# Fitting a minibinder to a basic site on an HxlR-type protein

The site on this bacterial HTH hxlR-type domain-containing protein posed a problem of mixed chemistry. Arginines and lysines lay alongside an aspartate, a phenylalanine and a loop bearing proline and leucine. A binder had to accommodate charged groups that water already solvates well, together with the nonpolar surfaces between them.

Target sequence: MRRTSYEQMNCSIASALDVVGEPWTLLIVRDAFYGVRRFDEFQENLGIARNVLTARLKKLVEAGVFRKTAYRQRPLRHEYRLTDKGAALFTVIVGLKQWGDRHGAAARSGKPMDLVDRSDGRPLEPVLIDAESGRRLELTNVRAVAGPGADQATRAFFERLALNRPPR

Starting 72-residue minibinder: DADEAEAILERALERAREELGLSDEDIADIKDGVYDDDALEEYGFDYDAEKYEDEEEFYRAFRRFVRDYLGQ

Modelled complex:
């Protein structure tokens, strides 16, 4: 992964990729949603090399996605739990799942995992909705504009797009 | 090489099991602790076999970690 180029970009997606863009990281987060908390369970479920898992877990803790807590001192043993920041990655995991279901092997052979309502087991189909209007959002009915955190180059880019057409 | 590095560690673990009389619970704890970055820092071990001249040097560092980590 390119490290310094993401840090210099004026882009929230790039900032997120600095945290979750390395191989295995989002699968570790997925397993944490399933309730996996211990190093050996992550390793067994994923088959990830142990040194890689150590590095990924350390980074997730440093980024505040996981909280590392000792559950025994002699010998020292830890578990890893999602923080509120980590739990907010749920929509990212669901989006990846849905894209994979539609465009990967599951499009032919069926979904490996279903999301169901916790209380009654009904199948769920998550969709992107605008909170105020209730309208389902699609690529064809949204556009991007400069936000309050945009630097000058970013503002110039979005102003150019807003004038109607891409620059020639 | 991840497979070679894990093989070196597994041989070291089996040797330590015999020399130190480790229980199955001790083995499970060591497998977790040897990859826990806080435990590695506290007890001064590095599982990167490439930092060592040979497997015997690696084993001596590993055995010391095992004793300190388990409180022996």
């Amino acid at each position: 992964m390119r490290r310094t180029s993401y840090e210099q970009m004026n882009c929230s997606i790039a900032s997120a990729l600095d945290v979750v863009g390395e191989p295995w990281t989002l699968l570790i987060v997925r397993d944490a949603f399933y309730g996996v908390r211990r190093f050996d369970e992550f390793q067994e479920n994923l088959g990830i090399a142990r040194n890689v898992l150590t590095a990924r877990l350390k980074k997730l803790v440093e980024a505040g996605v996981f909280r590392k807590t000792a559950y025994r001192q002699r010998p020292l043993r830890h578990e890893y739990r999602l923080t509120d920041k980590g739990a907010a990655l749920f929509t990212v995991i669901v989006g990846l799942k849905q894209w994979g279901d539609r465009h990967g092997a599951a499009a032919r052979s069926g979904k490996p995992m279903d999301l169901v309502d916790r209380s009654d087991g009904r199948p769920l189909e998550p969709v992107l909705i605008d909170a105020e209007s209730g309208r389902r959002l699609e690529l064809t009915n949204v556009r991007a504009v400069a936000g309050p955190g945009a630097d000058q180059a970013t503002r110039a880019f979005f102003e150019r797009l807003a004038l109607n057409r891409p620059p020639r | 090489d991840a497979d070679e590095a894990e093989a070196i560690l597994e041989r070291a673990l089996e040797r330590a099991r015999e020399e130190l009389g480790l229980s199955d619970e001790d083995i499970a704890d060591i497998k977790d602790g040897v990859y826990d970055d806080d435990a590695l820092e506290e007890y001064g071990f590095d599982y990167d076999a490439e930092k060592y001249e040979d497997e015997e040097e690696f084993y001596r560092a590993f055995r010391r970690f095992v004793r300190d980590y388990l409180g022996q």

All structures and binding effects described here were computed, and it would take experiments to confirm them. Each trial was made on the baseline, meaning the best design up to that point, and compared with it.

## Trial 1

Tyr35Asp + Asp38Tyr was predicted to weaken binding greatly. Tyr35, in binder helix 2, had rested against target Phe39 and Arg50, with a backbone hydrogen bond to target Thr54. Asp38, in helix 3, had paired with target Lys68. Swapping ring and acid preserved the net charge but left no reliable bound structure, suggesting that their placement mattered.

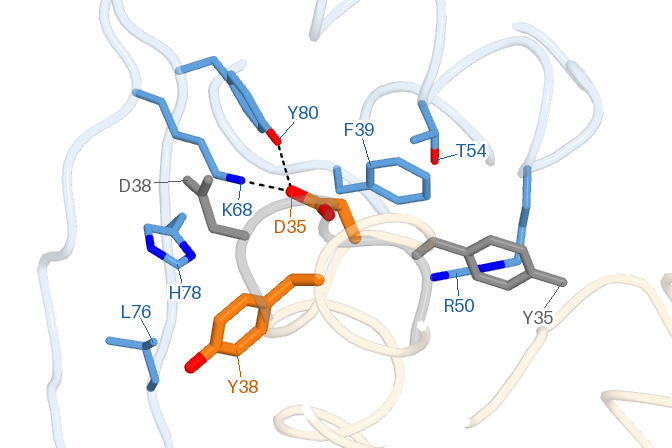
Tyr35Asp + Asp38Tyr, with old side chains in gray, new ones in orange and target residues, including Phe39, Arg50, Thr54 and Lys68, in blue. Dashes in these pictures mark polar contacts in a single prediction; a bond that most other predictions lack is treated as absent in the text.

## Trial 2

With Asp26Gln + Ala39Ile, the design was predicted to bind more tightly. Ala39 in binder helix 3 had only grazed target Leu76, whereas isoleucine settled against both Leu76 and His78. Binder position 26 made no lasting contact in either form, so added nonpolar burial seemed the likelier cause, although neither change was tested alone. Both entered the baseline.

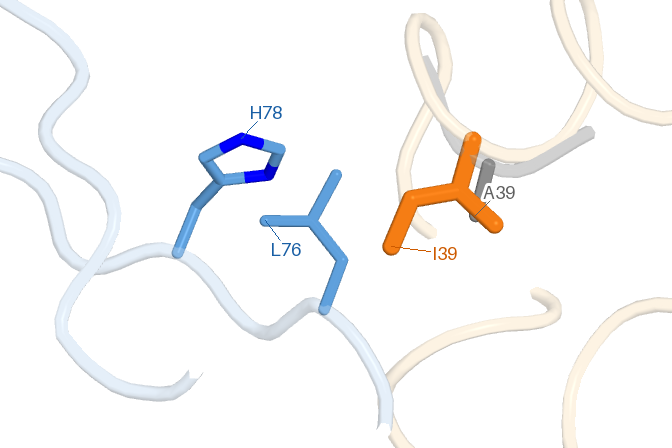
Ala39Ile beside target Leu76 and His78.

## Trial 3

Predicted affinity decreased sharply with Asp36Ser + Glu42Ala. Asp36, in the loop between binder helices 2 and 3, had formed a salt bridge to target Lys68 and a hydrogen bond to target His78, while Glu42 merely brushed target Leu76. The variant could not be placed with confidence. Loss of the better-connected aspartate was the more plausible reason.

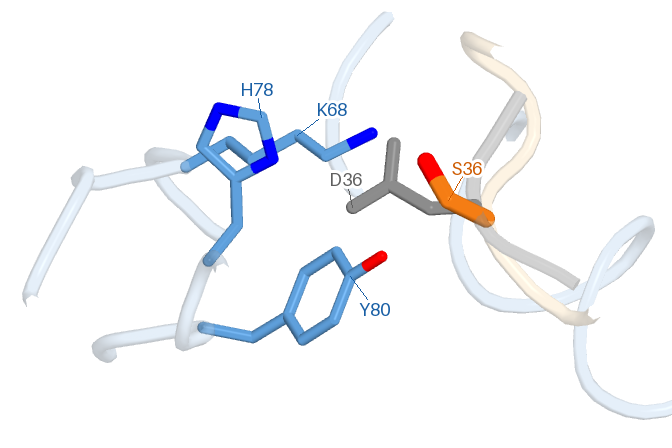
Asp36Ser near target Lys68, His78 and Tyr80, with the variant overlaid on the baseline.

## Trial 4

Asp37Glu + Glu42Ala + Tyr47Arg was predicted to bind much worse. Binder Asp37 had engaged target Lys58 and Lys68, and Tyr47 had leaned on target Asn51. The binder now docked differently, with Glu37 against the target's Pro75–Arg77 stretch, Ala42 on target Phe39 and Arg47 without a steady partner. Such a rearrangement obscured the role of any single change.

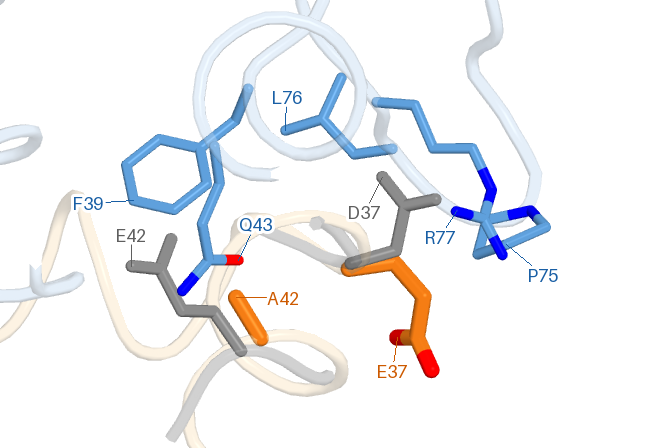
Asp37Glu + Glu42Ala in superimposed designs, with target Phe39, Gln43, Pro75, Leu76 and Arg77.

## Trial 5

Glu25Asp + Asp32Gln was predicted to diminish binding. Two salt bridges from binder helix 2 disappeared: the shorter Asp25 no longer reached target Arg72, and neutral Gln32 lay against target Arg77 without pairing its charge. Glutamine did replace a like-charge approach to target Asp40 with a hydrogen bond, but apparently this was insufficient compensation.

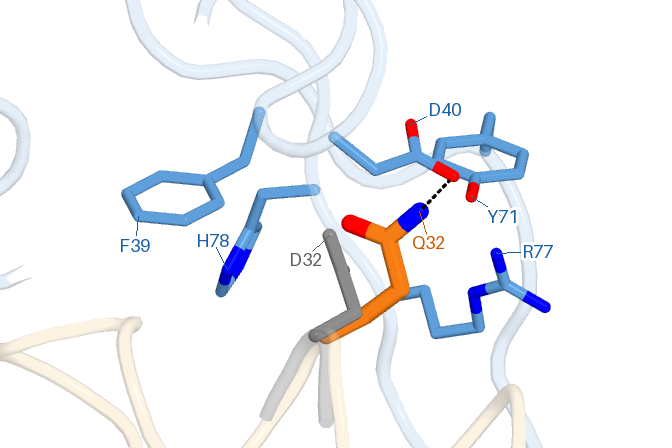
Asp32Gln among target residues including Phe39, Asp40 and Arg77.

## Trial 6

Predicted affinity increased with Asp1Ser + Tyr47Arg, and both changes were carried forward. The local contacts did not explain why: binder residue 1 had no steady partner, and loop residue 47 traded packing against target Asn51 for a glancing touch on Thr54. Elsewhere, binder Tyr35 picked up target Asn51 and Tyr69 packed against target Leu76. Binder Asp37 moved its salt bridge from target Lys68 to Lys58, while Glu6 lost its bridge to target Arg50.

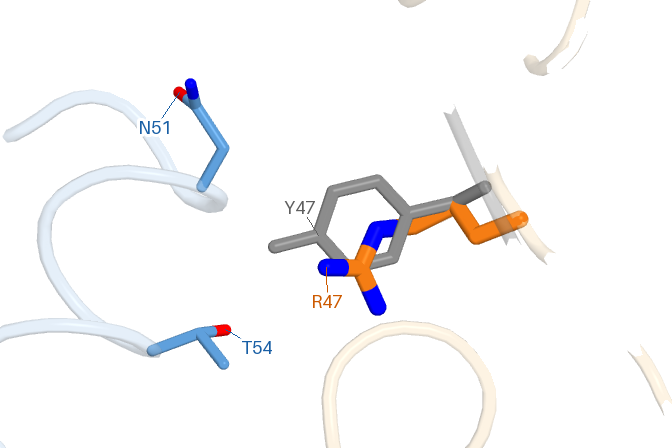
Tyr47Arg beside target Asn51 and Thr54.

## Trial 7

Lys31Arg + Gln72Leu left predicted affinity essentially unchanged. Lys31 in binder helix 2 had only skimmed target Arg50, and neither new side chain held a contact with the target. Binder Leu70 gained packing against target Pro75 to no evident benefit, and the baseline stayed as it was.

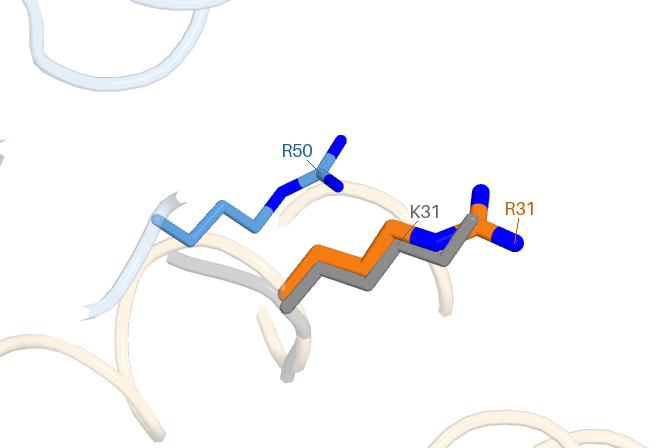
Lys31Arg with target Arg50.

## Trial 8

The Lys31Gln + Tyr35Val variant was predicted to bind far more weakly, and no trustworthy complex emerged. Binder Lys31 had been peripheral, but Tyr35 had spread across target Phe39, Arg50 and Asn51. Valine, short and branched close to the backbone, may have both covered that patch poorly and suited the helix less well.

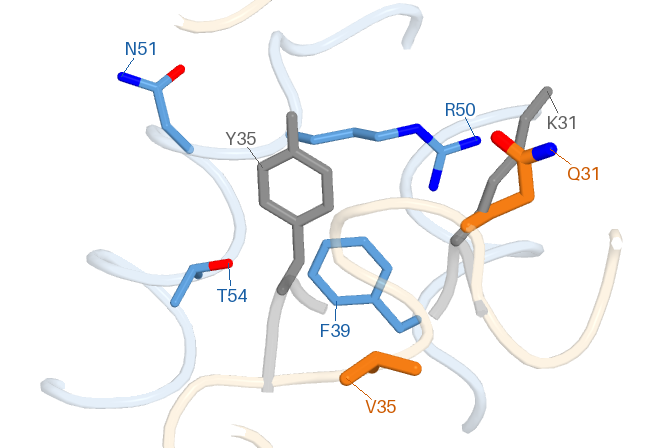
Lys31Gln + Tyr35Val overlaid on the baseline, with target Phe39, Arg50, Asn51 and Thr54.

## Trial 9

Asp32Lys + Tyr35Asn was predicted to diminish binding severely. The binder adopted another orientation, in which Lys32 scarcely reached target Pro75 and Asn35 had no stable partner. Binder Asp32 had paired with target Arg77, so reversing its charge probably made the old arrangement unfavorable, compounded by the loss of the tyrosine's packing.

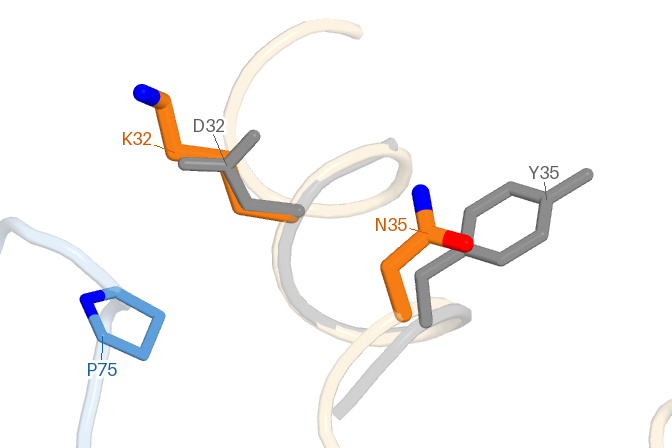
Asp32Lys + Tyr35Asn in superimposed designs, with target Pro75.

## Trial 10

With Lys31Arg + Arg47Gln, the design was predicted to bind about as well as the baseline, which was retained. Binder Arg31 approached the like charge of target Arg50, while Glu6 regained its salt bridge there. Gln47 gave up the faint contact with target Thr54. This suggested that arginine itself was not essential at binder position 47.

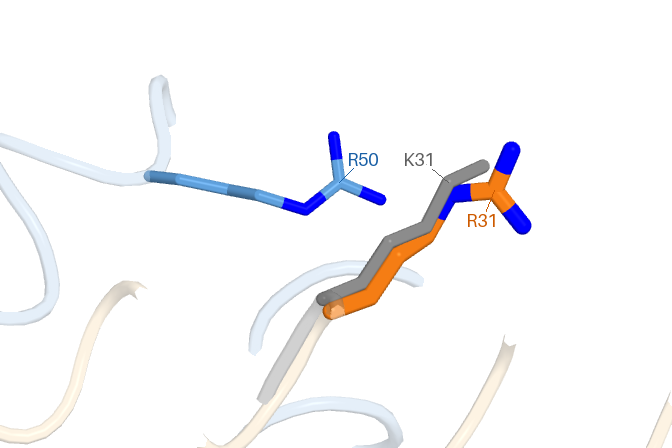
Lys31Arg alongside target Arg50.

## Trial 11

Asp32Ser + Tyr69Val brought a large decrease in predicted affinity. Binder Asp32 had packed against target Phe39, Asp40 and Arg77 and paired with the arginine. Tyr69, in binder helix 4, had covered target Pro75 and Leu76 and hydrogen-bonded to the Leu76 backbone. No dependable placement was found, plausibly because two holds on the same stretch of target were removed together.

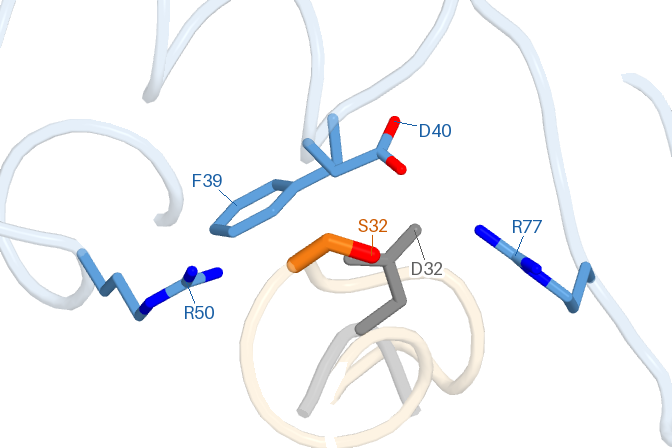
Asp32Ser overlaid on the baseline, with target Phe39, Asp40, Arg50 and Arg77.

## Trial 12

Tyr35Ile + Tyr69Ile was predicted to bind far worse. The changes removed one ring from the target's Phe39 patch and another from its Pro75–Leu76 loop, and the binding mode became uncertain. Hydrophobicity alone seemed not to suffice, since isoleucine lacks tyrosine's reach, flat face and hydroxyl.

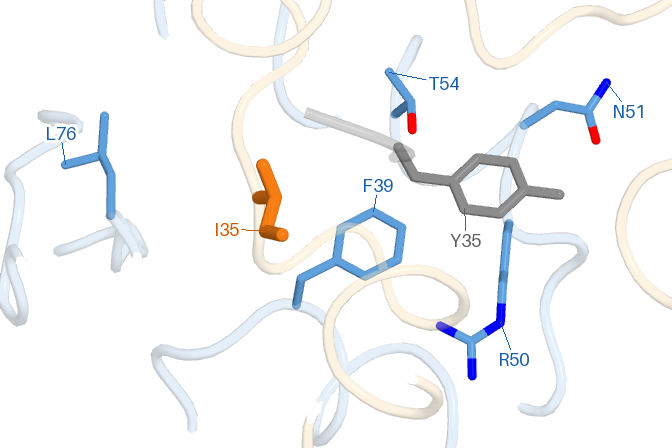
Tyr35Ile overlaid on the baseline, with target residues including Phe39, Arg50, Asn51 and Thr54.

## Trial 13

Tyr35Arg + Glu42Tyr was predicted to weaken binding drastically. No convincing complex was available to inspect, but in the baseline geometry binder Arg35 would have brought a positive charge next to target Arg50. A bulky ring at binder position 42, formerly in light contact with target Leu76, might also have contributed.

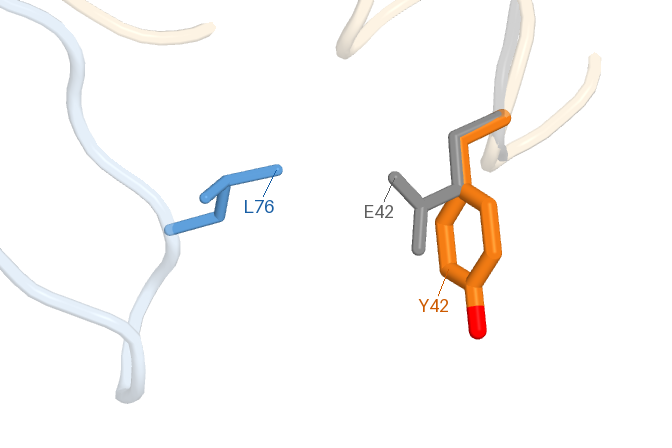
Glu42Tyr overlaid on the baseline, with target Leu76.

## Trial 14

Predicted affinity held roughly steady with Tyr35Ser + Asp37Trp. Binder Ser35 still contacted target Phe39 and Arg50, kept the backbone hydrogen bond to Thr54 and added a hydrogen bond to Arg50. Trp37 surrendered a salt bridge to target Lys58 but lay across target Thr54, Leu57, Lys58, Val61, Lys68 and Tyr80. Binder Glu6 and Glu10 also paired with target Arg50.

Tyr35 was therefore replaceable in this setting, perhaps because the indole's broad packing and the new polar contacts offset the missing ring. The pair was not carried forward.

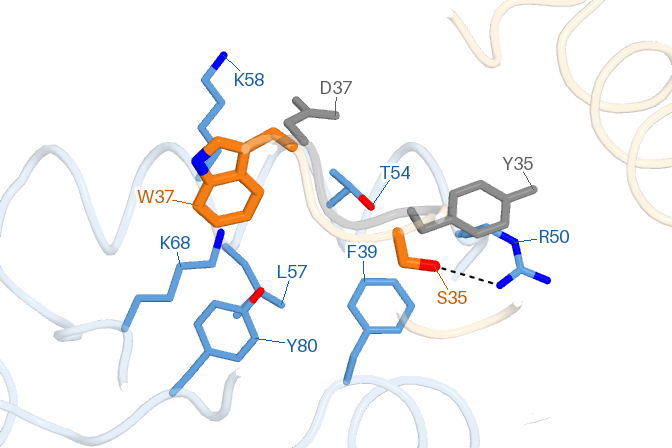
Tyr35Ser + Asp37Trp with target Phe39, Arg50, Thr54, Leu57, Lys58, Lys68 and Tyr80.

## Trial 15

Asp32Glu + Arg47Lys + Tyr69Ile was predicted to bind much more weakly. Binder Glu32 preserved the bridge to target Arg77, and Lys47 hydrogen-bonded to target Asn51. Ile69, however, hardly reached target Pro75 and could not reproduce the tyrosine's hydrogen bond to Leu76. Binder Glu25 and Asp29 also lost their bridges to target Arg72, so a looser grip around this target loop was a reasonable explanation.

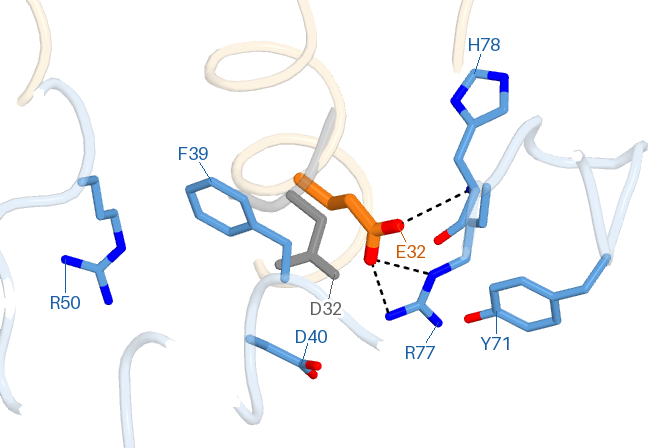
Asp32Glu among target residues including Phe39, Asp40 and Arg77.

## Trial 16

Asp29Ala + Lys31Glu + Ile39Asn was predicted to diminish binding greatly. Asp29 in binder helix 2 had bridged target Arg72 and Arg77 and rested on Pro75, whereas alanine made only marginal contacts. Asn39 exchanged packing against target Leu76 and His78 for a hydrogen bond to the Leu76 backbone, and Glu31 formed no salt bridge with nearby target Arg50. Lost charge pairing and lost nonpolar burial could both have mattered.

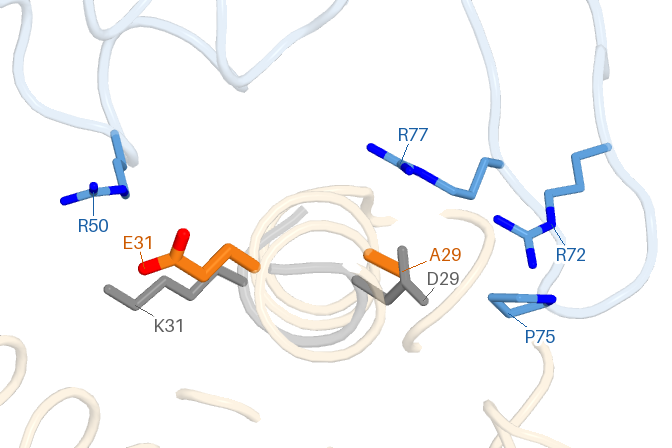
Asp29Ala + Lys31Glu with target Arg50, Arg72, Pro75 and Arg77.

## Trial 17

Predicted affinity decreased steeply with Tyr35Met + Tyr69Gln + Gln72Met. Binder Met35 retained the tyrosine's partners, and residue 72 remained unengaged. Gln69 kept contact with target Pro75 and hydrogen-bonded to Arg77, but let go of Leu76. Binder helix 2 also lost some packing and its Glu25 bridge to target Arg72. These losses apparently outweighed gains that included bridges from binder Glu6 and Glu10 to target Arg50.

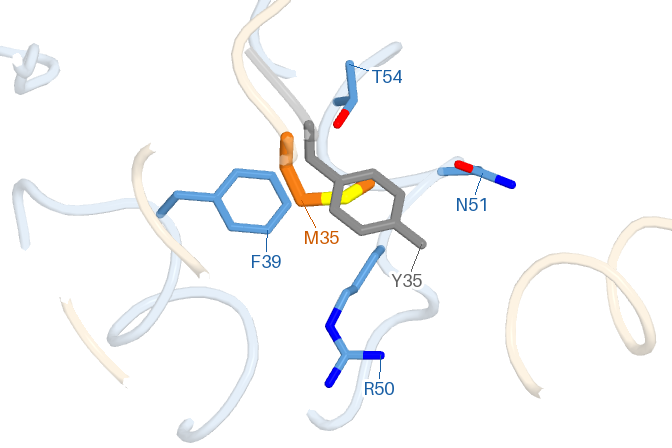
Tyr35Met with target Phe39, Arg50, Asn51 and Thr54.

## Trial 18

Ala28Arg + Lys31Arg + Ala61Leu was predicted to strengthen binding, and all three changes were kept. Binder Arg31 now lay against target Arg50 despite their like charges, as the flat ends of arginines sometimes do. Yet Lys31Arg had brought no gain in the combinations of trials 7 and 10. Binder Arg28 and Leu61 made no persistent target contact. They might have steadied helices 2 and 4, but the contacts left the cause unresolved.

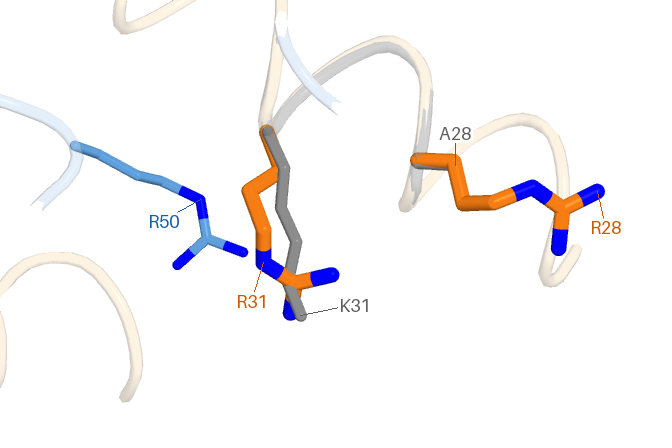
Ala28Arg + Lys31Arg with target Arg50.

## The final design

The best design came from trial 18 and carried Asp1Ser + Asp26Gln + Ala28Arg + Lys31Arg + Ala39Ile + Tyr47Arg + Ala61Leu. It was predicted to bind far more tightly than the starting design, through a confidently modelled interface.

Final sequence: SADEAEAILERALERAREELGLSDEQIRDIRDGVYDDDILEEYGFDRDAEKYEDEEEFYRLFRRFVRDYLGQ

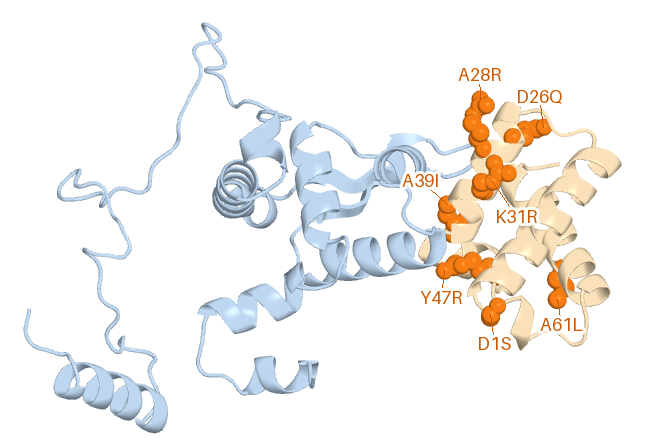
The whole final complex, with the target in pale blue, the binder in pale orange and side chains that differ from the start as orange spheres.

## What this target wants from a binder

The predictions favored an acidic face along binder helices 2 and 3 and their connecting loop. Binder Glu25, Asp29 and Asp32 served target Arg72 and Arg77, while Asp36, Asp37 and Asp38 served target Lys58 and Lys68. Among these acids, only Asp37 was replaced without a predicted penalty, by a broadly packing tryptophan accompanied by Ser35.

Between the charges, the predictions favored well-fitted packing: a nonpolar isoleucine at binder position 39 against target Leu76 and His78, a tyrosine at 69 to cover the target's Pro75–Leu76 loop and bond to its backbone, and a tyrosine at 35 over target Phe39, Arg50 and Asn51. Binder positions 31 and 47, at the margin, allowed some variation.

The models disfavored combinations that neutralized or reversed the acids at binder positions 29, 32, 36 or 38, made position 39 polar, or removed Tyr69. Replacing Tyr35 also fared badly, except in the serine and tryptophan pairing. Because every trial combined changes, these preferences for individual positions remained inferences.